# Side-chain swaps in an antibody Fv against a bacterial toxin PIN domain

The target is the PIN domain of a bacterial toxin. Its site is a mostly helical surface that mixes hydrophobic, polar and charged side chains.

Target sequence: MKYLLDTNICIYFLNQNEKIVNKINKTSAADLAVSIISLAELQFGAFNSQKIKNNSKKITAFQEALEIITLTPAITEKYASIKAELHKTGQPVDDFDLLIGATAIVYDLILVTNNQQHFARMKEVQLENWLE

The binder is an antibody Fv, which starts as: VH: DVQLQESGPSLVKPSQTLSLTCSVTGDSISRGEWSWIRKFPGNRLEYMGFVDESGSTLYNPSLKSRISITRDTSKNQYYLDLNSVTTEDTATYYCANLKKAYWGQGTLVTVSA VL: DIVLTQSPATLSVTPGNSVSLSCRASQSIDMFLHWYQQKSHESPRLLIKYVLKPMSGIPSRFSGSGSGTDFTLSINSVETEDFGMYFCQQSKGDPITFGGGTKLEIK

Co-folded model of the target and the binder:
Amino acid sequence: MKYLLDTNICIYFLNQNEKIVNKINKTSAADLAVSIISLAELQFGAFNSQKIKNNSKKITAFQEALEIITLTPAITEKYASIKAELHKTGQPVDDFDLLIGATAIVYDLILVTNNQQHFARMKEVQLENWLE
Amino acid sequence: DVQLQESGPSLVKPSQTLSLTCSVTGDSISRGEWSWIRKFPGNRLEYMGFVDESGSTLYNPSLKSRISITRDTSKNQYYLDLNSVTTEDTATYYCANLKKAYWGQGTLVTVSA
Amino acid sequence: DIVLTQSPATLSVTPGNSVSLSCRASQSIDMFLHWYQQKSHESPRLLIKYVLKPMSGIPSRFSGSGSGTDFTLSINSVETEDFGMYFCQQSKGDPITFGGGTKLEIK
């Protein structure tokens, strides 16, 4: 595994964005992963939509196509360490972003995101933007 | 291991009903979707339909007036009836569960006078 | 019905070379595209589900790509056991449909 896709990149893929689809098609499926946190956000989007059955079916197919990384004690420890440091310096980051970033750090993955500012305060995370 | 086994006649006369049985071992047909698929001479595959865990069916519209798929959960079997067959129904018939990737070995049924 | 068009109908290849098999859907099927292999006198074998995911035991030389309407099965360094029929199948719409197949044969 080399890459962790953030929630927004997953949404771009599901909506067939040409740049993201092309990048994913050029990448081995064994190198792609998605956090369980991102899966939860995608599932929420499906249940909060006007076409719940159709969108849930899309998310199920996506989940079946890619590796889903669950939370582990190592990830929660990394999350807590970074959150405490950011709290002491008055630089809070959303908990879901912290958990996604911590997953990337623990698994030594490049986090693929179009919202690099969301993760900029997490100095250990390696970032790429596949929309550029 | 899960095994699907088709059984029934290998020869059926035109205008008759083609009847096949799928016997399933190693898994229960009370859950999931249980399908029939056929392969014509020339390697064209056609999805015929399924019966699901509620007993509901979905049939290929090309067959809807002629096809019936039923099940008997106590025997762990499900069935295909195809009415009013013609020589164009000559094919290898497979039972399958596509979501679980289960396939029977297939049985050749010839429709001939 | 959602029509799946496979090309080429026949692909002749020398073992060791790489090939790509095409499947085009008549409308978007998202990621609901699956690839099967069928050798002579055998049942179809699911190779790759949901465009990308190889089934357990499938050699790494098999890979899938695509989204929406255009899909590809790639076989790097074809081996002699790879010859046979290859089918795509969609599960987005009802009824489920298969492509017409590509025969992979020795050159």
């Amino acid at each position: 595994m080399k890459y962790l896709l953030d929630t927004n990149i997953c949404i771009y893929f599901l909506n067939q964005n040409e740049k993201i689809v092309n990048k994913i098609n050029k990448t081995s499926a064994a190198d792609l992963a998605v956090s369980i946190i991102s899966l939860a956000e995608l599932q929420f989007g499906a249940f909060n939509s006007q076409k719940i059955k159709n969108n849930s079916k899309k998310i199920t197919a996506f989940q079946e196509a890619l590796e889903i990384i669950t939370l582990t004690p190592a990830i929660t420890e990394k999350y807590a360490s970074i959150k405490a440091e950011l709290h002491k310096t008055g630089q809070p980051v959303d908990d879901f972003d912290l958990l996604i970033g911590a997953t990337a750090i623990v698994y030594d993955l490049i986090l693929v995101t179009n919202n690099q500012q969301h993760f900029a305060r997490m100095k250990e995370v390696q970032l790429e933007n596949w929309l550029e | 291991d899960v095994q699907l086994q088709e059984s029934g006649p290998s020869l059926v006369k035109p205008s008759q009903t083609l009847s096949l049985t799928c016997s399933v071992t190693g898994d229960s047909i009370s859950r999931g979707e249980w399908s029939w698929i056929r392969k014509f001479p020339g390697n064209r595959l056609e999805y015929m339909g399924f019966v699901d865990e509620s007993g509901s069916t979905l049939y290929n519209p090309s067959l809807k007036s002629r096809i019936s798929i039923t099940r008997d959960t106590s025997k762990n079997q499900y069935y295909l009836d195809l009415n009013s067959v013609t020589t164009e129904d000559t094919a290898t018939y497979y039972c399958a569960n596509l979501k679980k990737a289960y396939w029977g070995q297939g049985t050749l049924v010839t429709v001939s006078a | 019905d959602i029509v799946l068009t496979q090309s080429p109908a026949t692909l002749s290849v020398t073992p060791g070379n790489s090939v790509s098999l095409s499947c085009r859907a008549s409308q978007s099927i998202d990621m609901f595209l699956h690839w099967y292999q069928q050798k002579s006198h055998e049942s179809p074998r699911l190779l790759i589900k949901y465009v990308l995911k190889p089934m357990s035991g499938i050699p790494s030389r098999f890979s899938g790509s695509g989204s929406g309407t255009d899909f590809t099965l790639s076989i790097n360094s074809v081996e002699t056991e790879d010859f046979g029929m290859y089918f795509c199948q969609q599960s987005k719409g009802d009824p489920i449909t298969f492509g017409g197949g590509t025969k992979l044969e020795i050159k």

All structures and binding changes described here are computed predictions, not experimental observations. The prefixes H: and L: denote the binder's heavy and light chains, and unprefixed residues belong to the target. Numbering is sequential along each chain and follows no antibody scheme.

The starting contacts come from the light chain, through CDR-L1, CDR-L2 and nearby framework. Each step makes one swap in the baseline, the best design so far, and is compared with it.

## Step 1: D to L at position L:30

Following this swap, predicted binding is greatly reduced. L:D30, in CDR-L1, rests against K58, whereas the leucine variant cannot be placed reliably on the target. A carboxylate plausibly suits the positive lysine better than a hydrocarbon does. The baseline keeps aspartate.

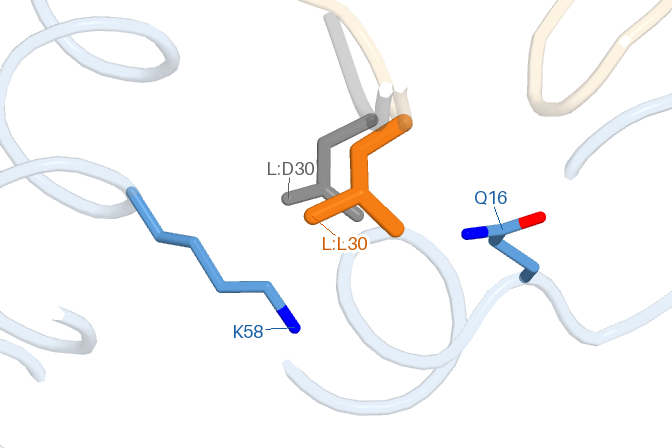
D to L at position L:30 is overlaid on the earlier pose near Q16 and K58, with the old side chain gray, the new one orange and target residues blue. Here and below, any dashes link polar atoms that lie close in one sampled model; the description keeps to bonds found in a majority of the models.

## Step 2: S to N at position L:28

With asparagine here, the modelled binder appears to bind more tightly. In CDR-L1, L:S28 only grazes Q16, while L:N28 forms a hydrogen bond with it. The longer amide side chain probably spans a gap that the short hydroxyl cannot. L:N28 joins the baseline.

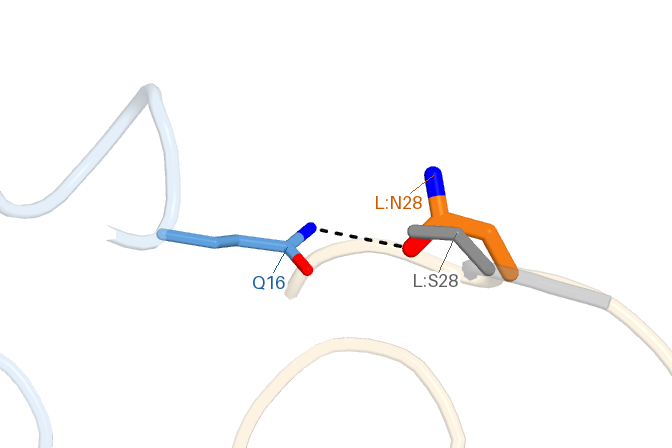
S to N at position L:28 is shown beside Q16.

## Step 3: G to T at position L:93

This swap is predicted to have little effect on binding. Neither glycine nor threonine at this CDR-L3 position keeps a lasting contact with the target, so the added side chain seems tolerated but unused. Glycine stays.

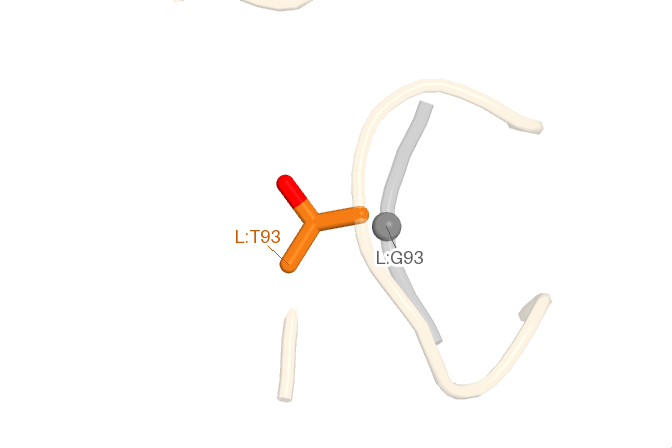
G to T at position L:93 is shown, with no target residue near enough to draw.

## Step 4: K to N at position L:49

Following this framework swap, computed binding is reduced. L:K49 forms a salt bridge with E64, and the shorter, neutral asparagine loses touch with the target. A new salt bridge appears between L:D30 and K58, but it apparently does not make up for the loss. The baseline retains lysine.

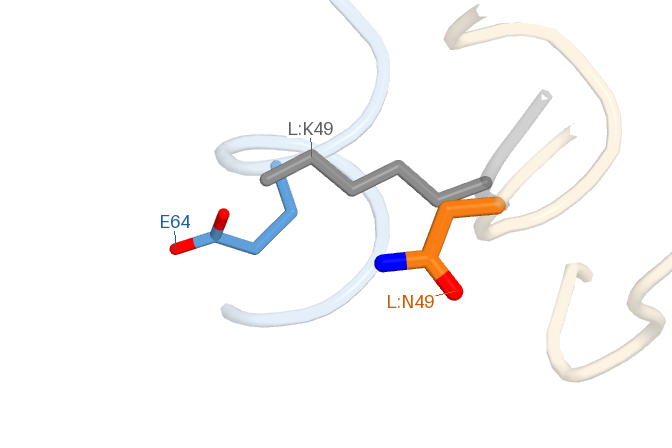
K to N at position L:49 is shown with E64.

## Step 5: K to Y at position L:92

With tyrosine here, the binder is predicted to bind about as tightly as before. Both residues at this CDR-L3 position make a backbone hydrogen bond to K57. A main-chain contact can survive a change of side chain, which may explain the tolerance. The swap is not carried forward.

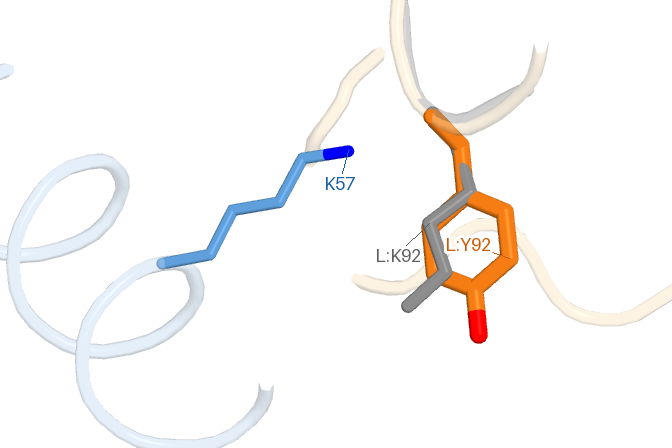
K to Y at position L:92 is shown with K57.

## Step 6: S to W at position L:91

This CDR-L3 swap is unfavorable for predicted binding. Serine and tryptophan both merely brush K57, so the target contacts do not explain the loss. The bulky indole may crowd the binder's own loops. Serine remains.

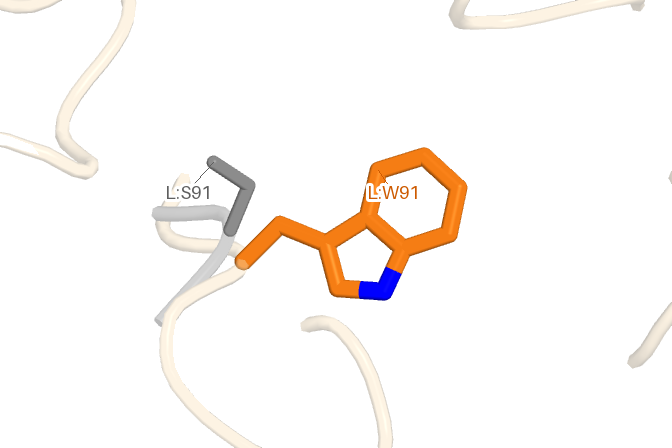
S to W at position L:91 is shown, with no target residue within drawing range.

## Step 7: L to F at position L:33

Following this swap, predicted binding is enhanced. Neither residue makes a persistent target contact, so no direct interaction accounts for the gain. This CDR-L1 position usually faces into an antibody's core, where a larger ring might help support the loop. L:F33 enters the baseline alongside L:N28.

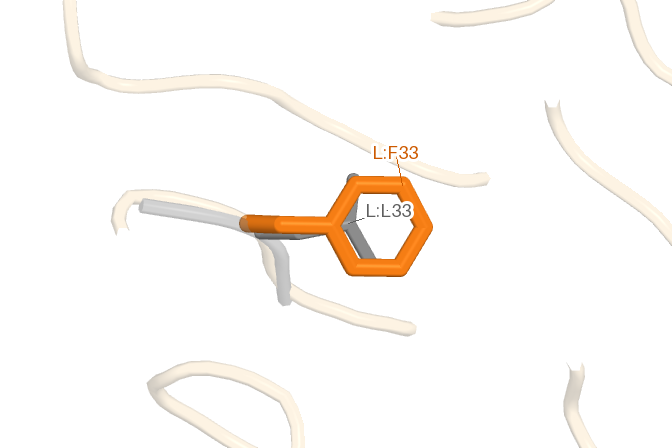
L to F at position L:33 is shown, with no target residue close enough to appear.

## Step 8: Y to E at position L:50

With glutamate here, the modelled binder appears to bind far less tightly. L:Y50, in CDR-L2, lies across A61, E64 and A65, where the small alanines leave room for a flat ring. The variant has no dependable bound structure. It likely suffers both from losing that ring and from bringing a negative charge near E64. Tyrosine is kept.

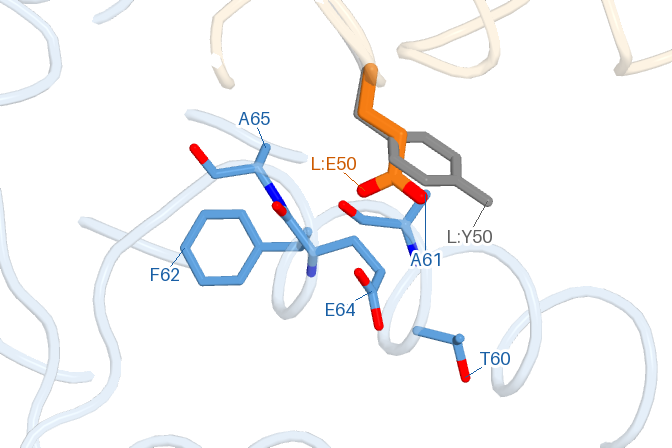
Y to E at position L:50 is overlaid on the earlier pose, with T60, A61, F62, E64 and A65.

## Step 9: F to Y at position L:32

This CDR-L1 swap is predicted to be strongly unfavorable. In the baseline, L:F32 packs against K57, K58 and A61. Tyrosine gains hydrogen bonds to the backbone of K57 and K58, but keeps its packing only with K57. The hydroxyl may displace the ring, and burying a polar group carries a cost that hydrogen bonds do not always repay. Phenylalanine stays.

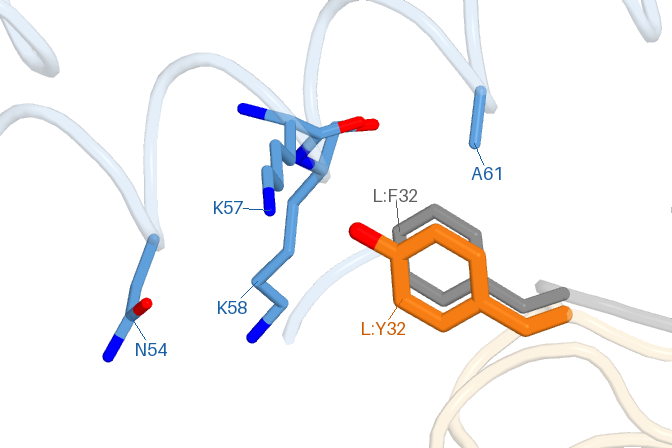
F to Y at position L:32 is shown among N54, K57, K58 and A61.

## Step 10: N to Y at position L:28

Following this swap, computed binding is sharply reduced. Like asparagine, tyrosine hydrogen-bonds to Q16, and it also packs against that residue, so the contacts leave the drop unexplained. One possibility is that the loop accommodates a large ring poorly here. L:N28 is retained.

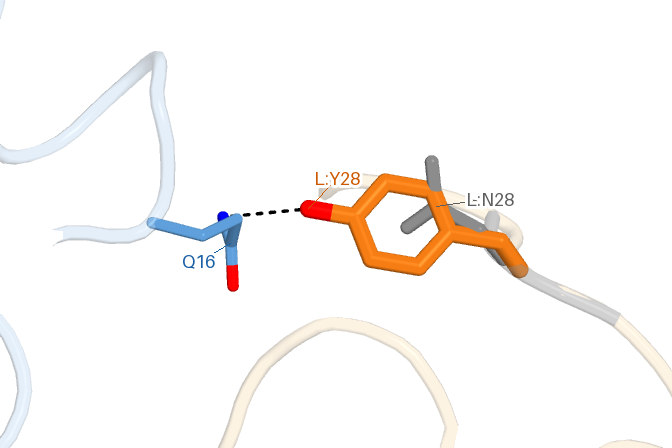
N to Y at position L:28 is shown next to Q16.

## Step 11: M to L at position L:31

With leucine here, the binder is predicted to bind more tightly. L:M31, in CDR-L1, sits against the aromatic pair F13 and F62. Leucine keeps both contacts and adds A61, while the framework residue L:S67 comes to rest on V21. Branched and less flexible than methionine, leucine probably fits this hydrophobic patch more snugly. The baseline now carries L:N28, L:L31 and L:F33.

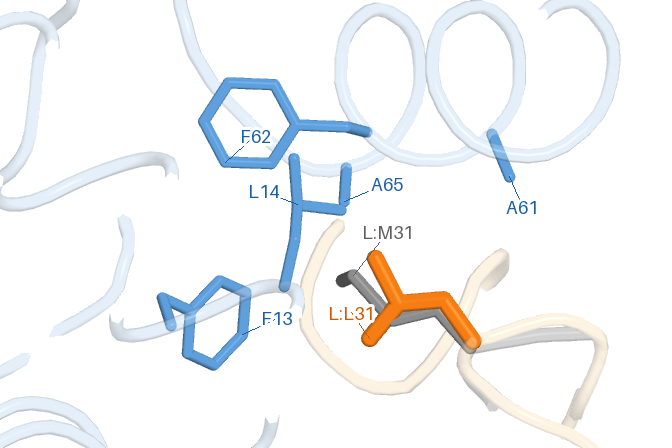
M to L at position L:31 is shown with F13, L14, A61, F62 and A65.

## Step 12: D to N at position L:30

This swap is unfavorable for computed binding. Aspartate packs against K58, whereas asparagine only skims Q16 and K58. The two side chains are nearly the same shape, so this result, together with the leucine of step 1, suggests that the negative charge matters. Aspartate stays.

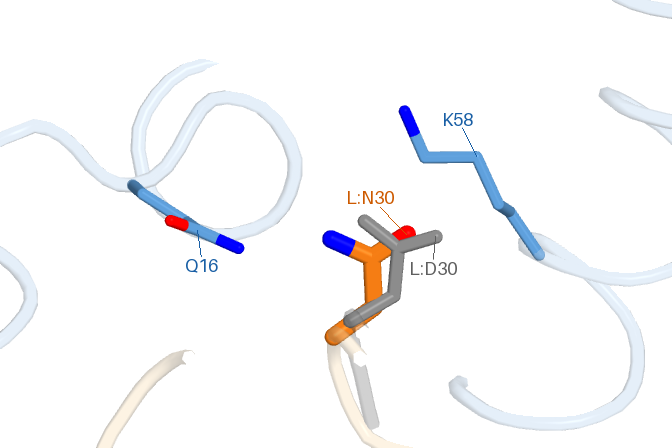
D to N at position L:30 is shown near Q16 and K58.

## Step 13: F to I at position L:32

Following this swap, predicted binding is essentially unaltered. Isoleucine still packs against K57 and A61, but not K58. Elsewhere, L:S91 and L:K92 gain backbone hydrogen bonds to K57, while L:L31 loses its contact with A61 and L:S67 its contact with V21. These changes may roughly cancel. Set beside step 9, the result suggests that nonpolar character matters more here than an aromatic ring. The baseline keeps phenylalanine.

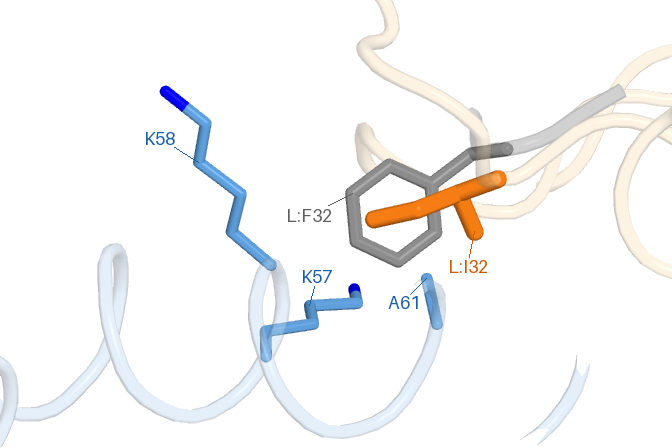
F to I at position L:32 is shown with K57, K58 and A61.

## Step 14: N to S at position L:28

With serine restored, the modelled binder appears to bind less tightly. The hydrogen bond to Q16 gives way to a glancing contact. This mirrors step 2 and suggests that the amide still contributes after the swaps at L:31 and L:33. Asparagine remains.

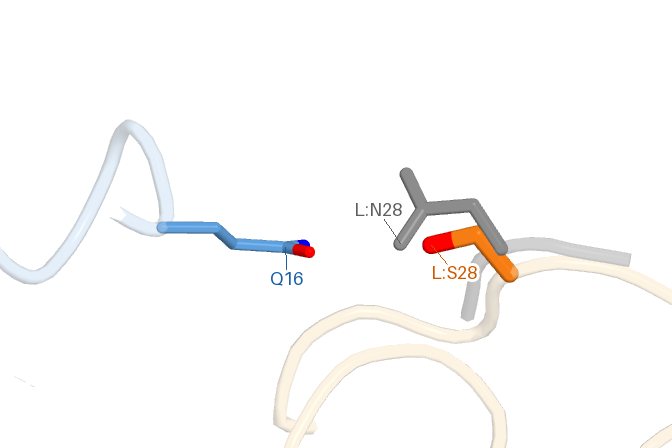
N to S at position L:28 is shown beside Q16.

## Step 15: L to V at position L:31

This swap is predicted to be highly unfavorable. L:L31 contacts F13, A61 and F62, but the valine variant yields no trustworthy placement on the target. Valine is shorter and branches next to the backbone, so it probably falls short of a patch that both leucine and methionine reach. Leucine is kept.

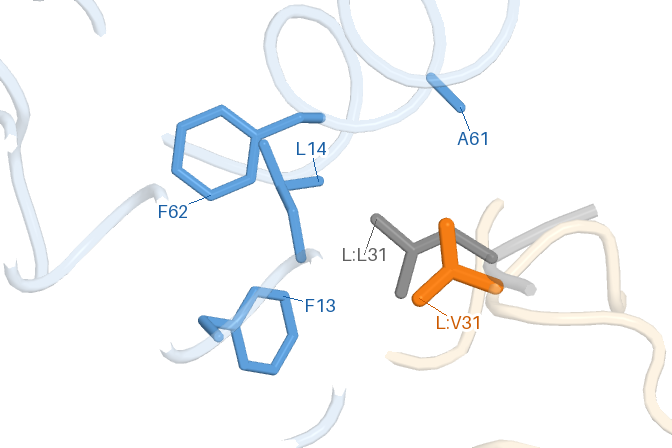
L to V at position L:31 is overlaid on the earlier pose, with F13, L14, A61 and F62.

## The final design

The best design is the baseline from step 11: VH: DVQLQESGPSLVKPSQTLSLTCSVTGDSISRGEWSWIRKFPGNRLEYMGFVDESGSTLYNPSLKSRISITRDTSKNQYYLDLNSVTTEDTATYYCANLKKAYWGQGTLVTVSA VL: DIVLTQSPATLSVTPGNSVSLSCRASQNIDLFFHWYQQKSHESPRLLIKYVLKPMSGIPSRFSGSGSGTDFTLSINSVETEDFGMYFCQQSKGDPITFGGGTKLEIK

It combines S to N at position L:28, M to L at position L:31 and L to F at position L:33. Its predicted binding is far better than that of the starting design, and its interface is modelled with confidence.

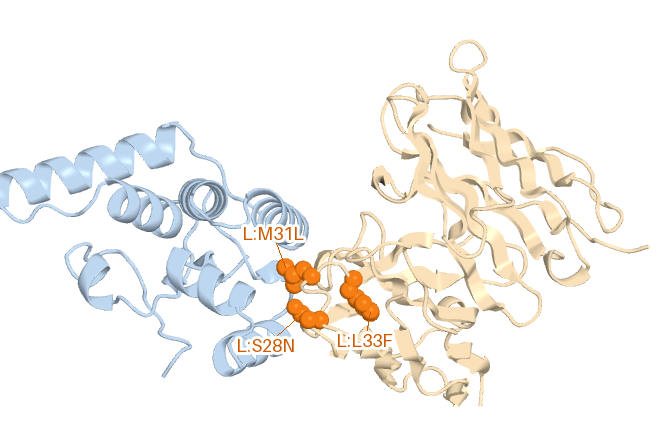
The whole final complex is shown with the target pale blue, the binder pale orange and the side chains that differ from the start as orange spheres.

## What this target wants from a binder

The predictions favor hydrophobic packing around F13, A61, F62 and A65. Leucine is the best residue tried at L:31, a nonpolar phenylalanine or isoleucine suits L:32, and tyrosine at L:50 covers the alanines. Phenylalanine at L:33 also helps, presumably indirectly.

Around this center, they favor matched polar partners: asparagine at L:28 for Q16, aspartate at L:30 for K58 and lysine at L:49 for E64. The final model also pairs L:L52 with F13, L:K53 with A65 and E67, L:S65 and L:G66 with N25, and L:S67 with V21, although no swap tests these positions.

The predictions argue against removing the charge at L:30 or L:49, shortening L:31 to valine, adding a hydroxyl to the ring at L:32, placing an acid at L:50, or putting a large aromatic at L:28 or L:91. The swaps tried at L:92 and L:93 make little difference. Overall, they favor side chains that match the local reach, polarity and charge, and an added contact alone is no assurance of tighter predicted binding.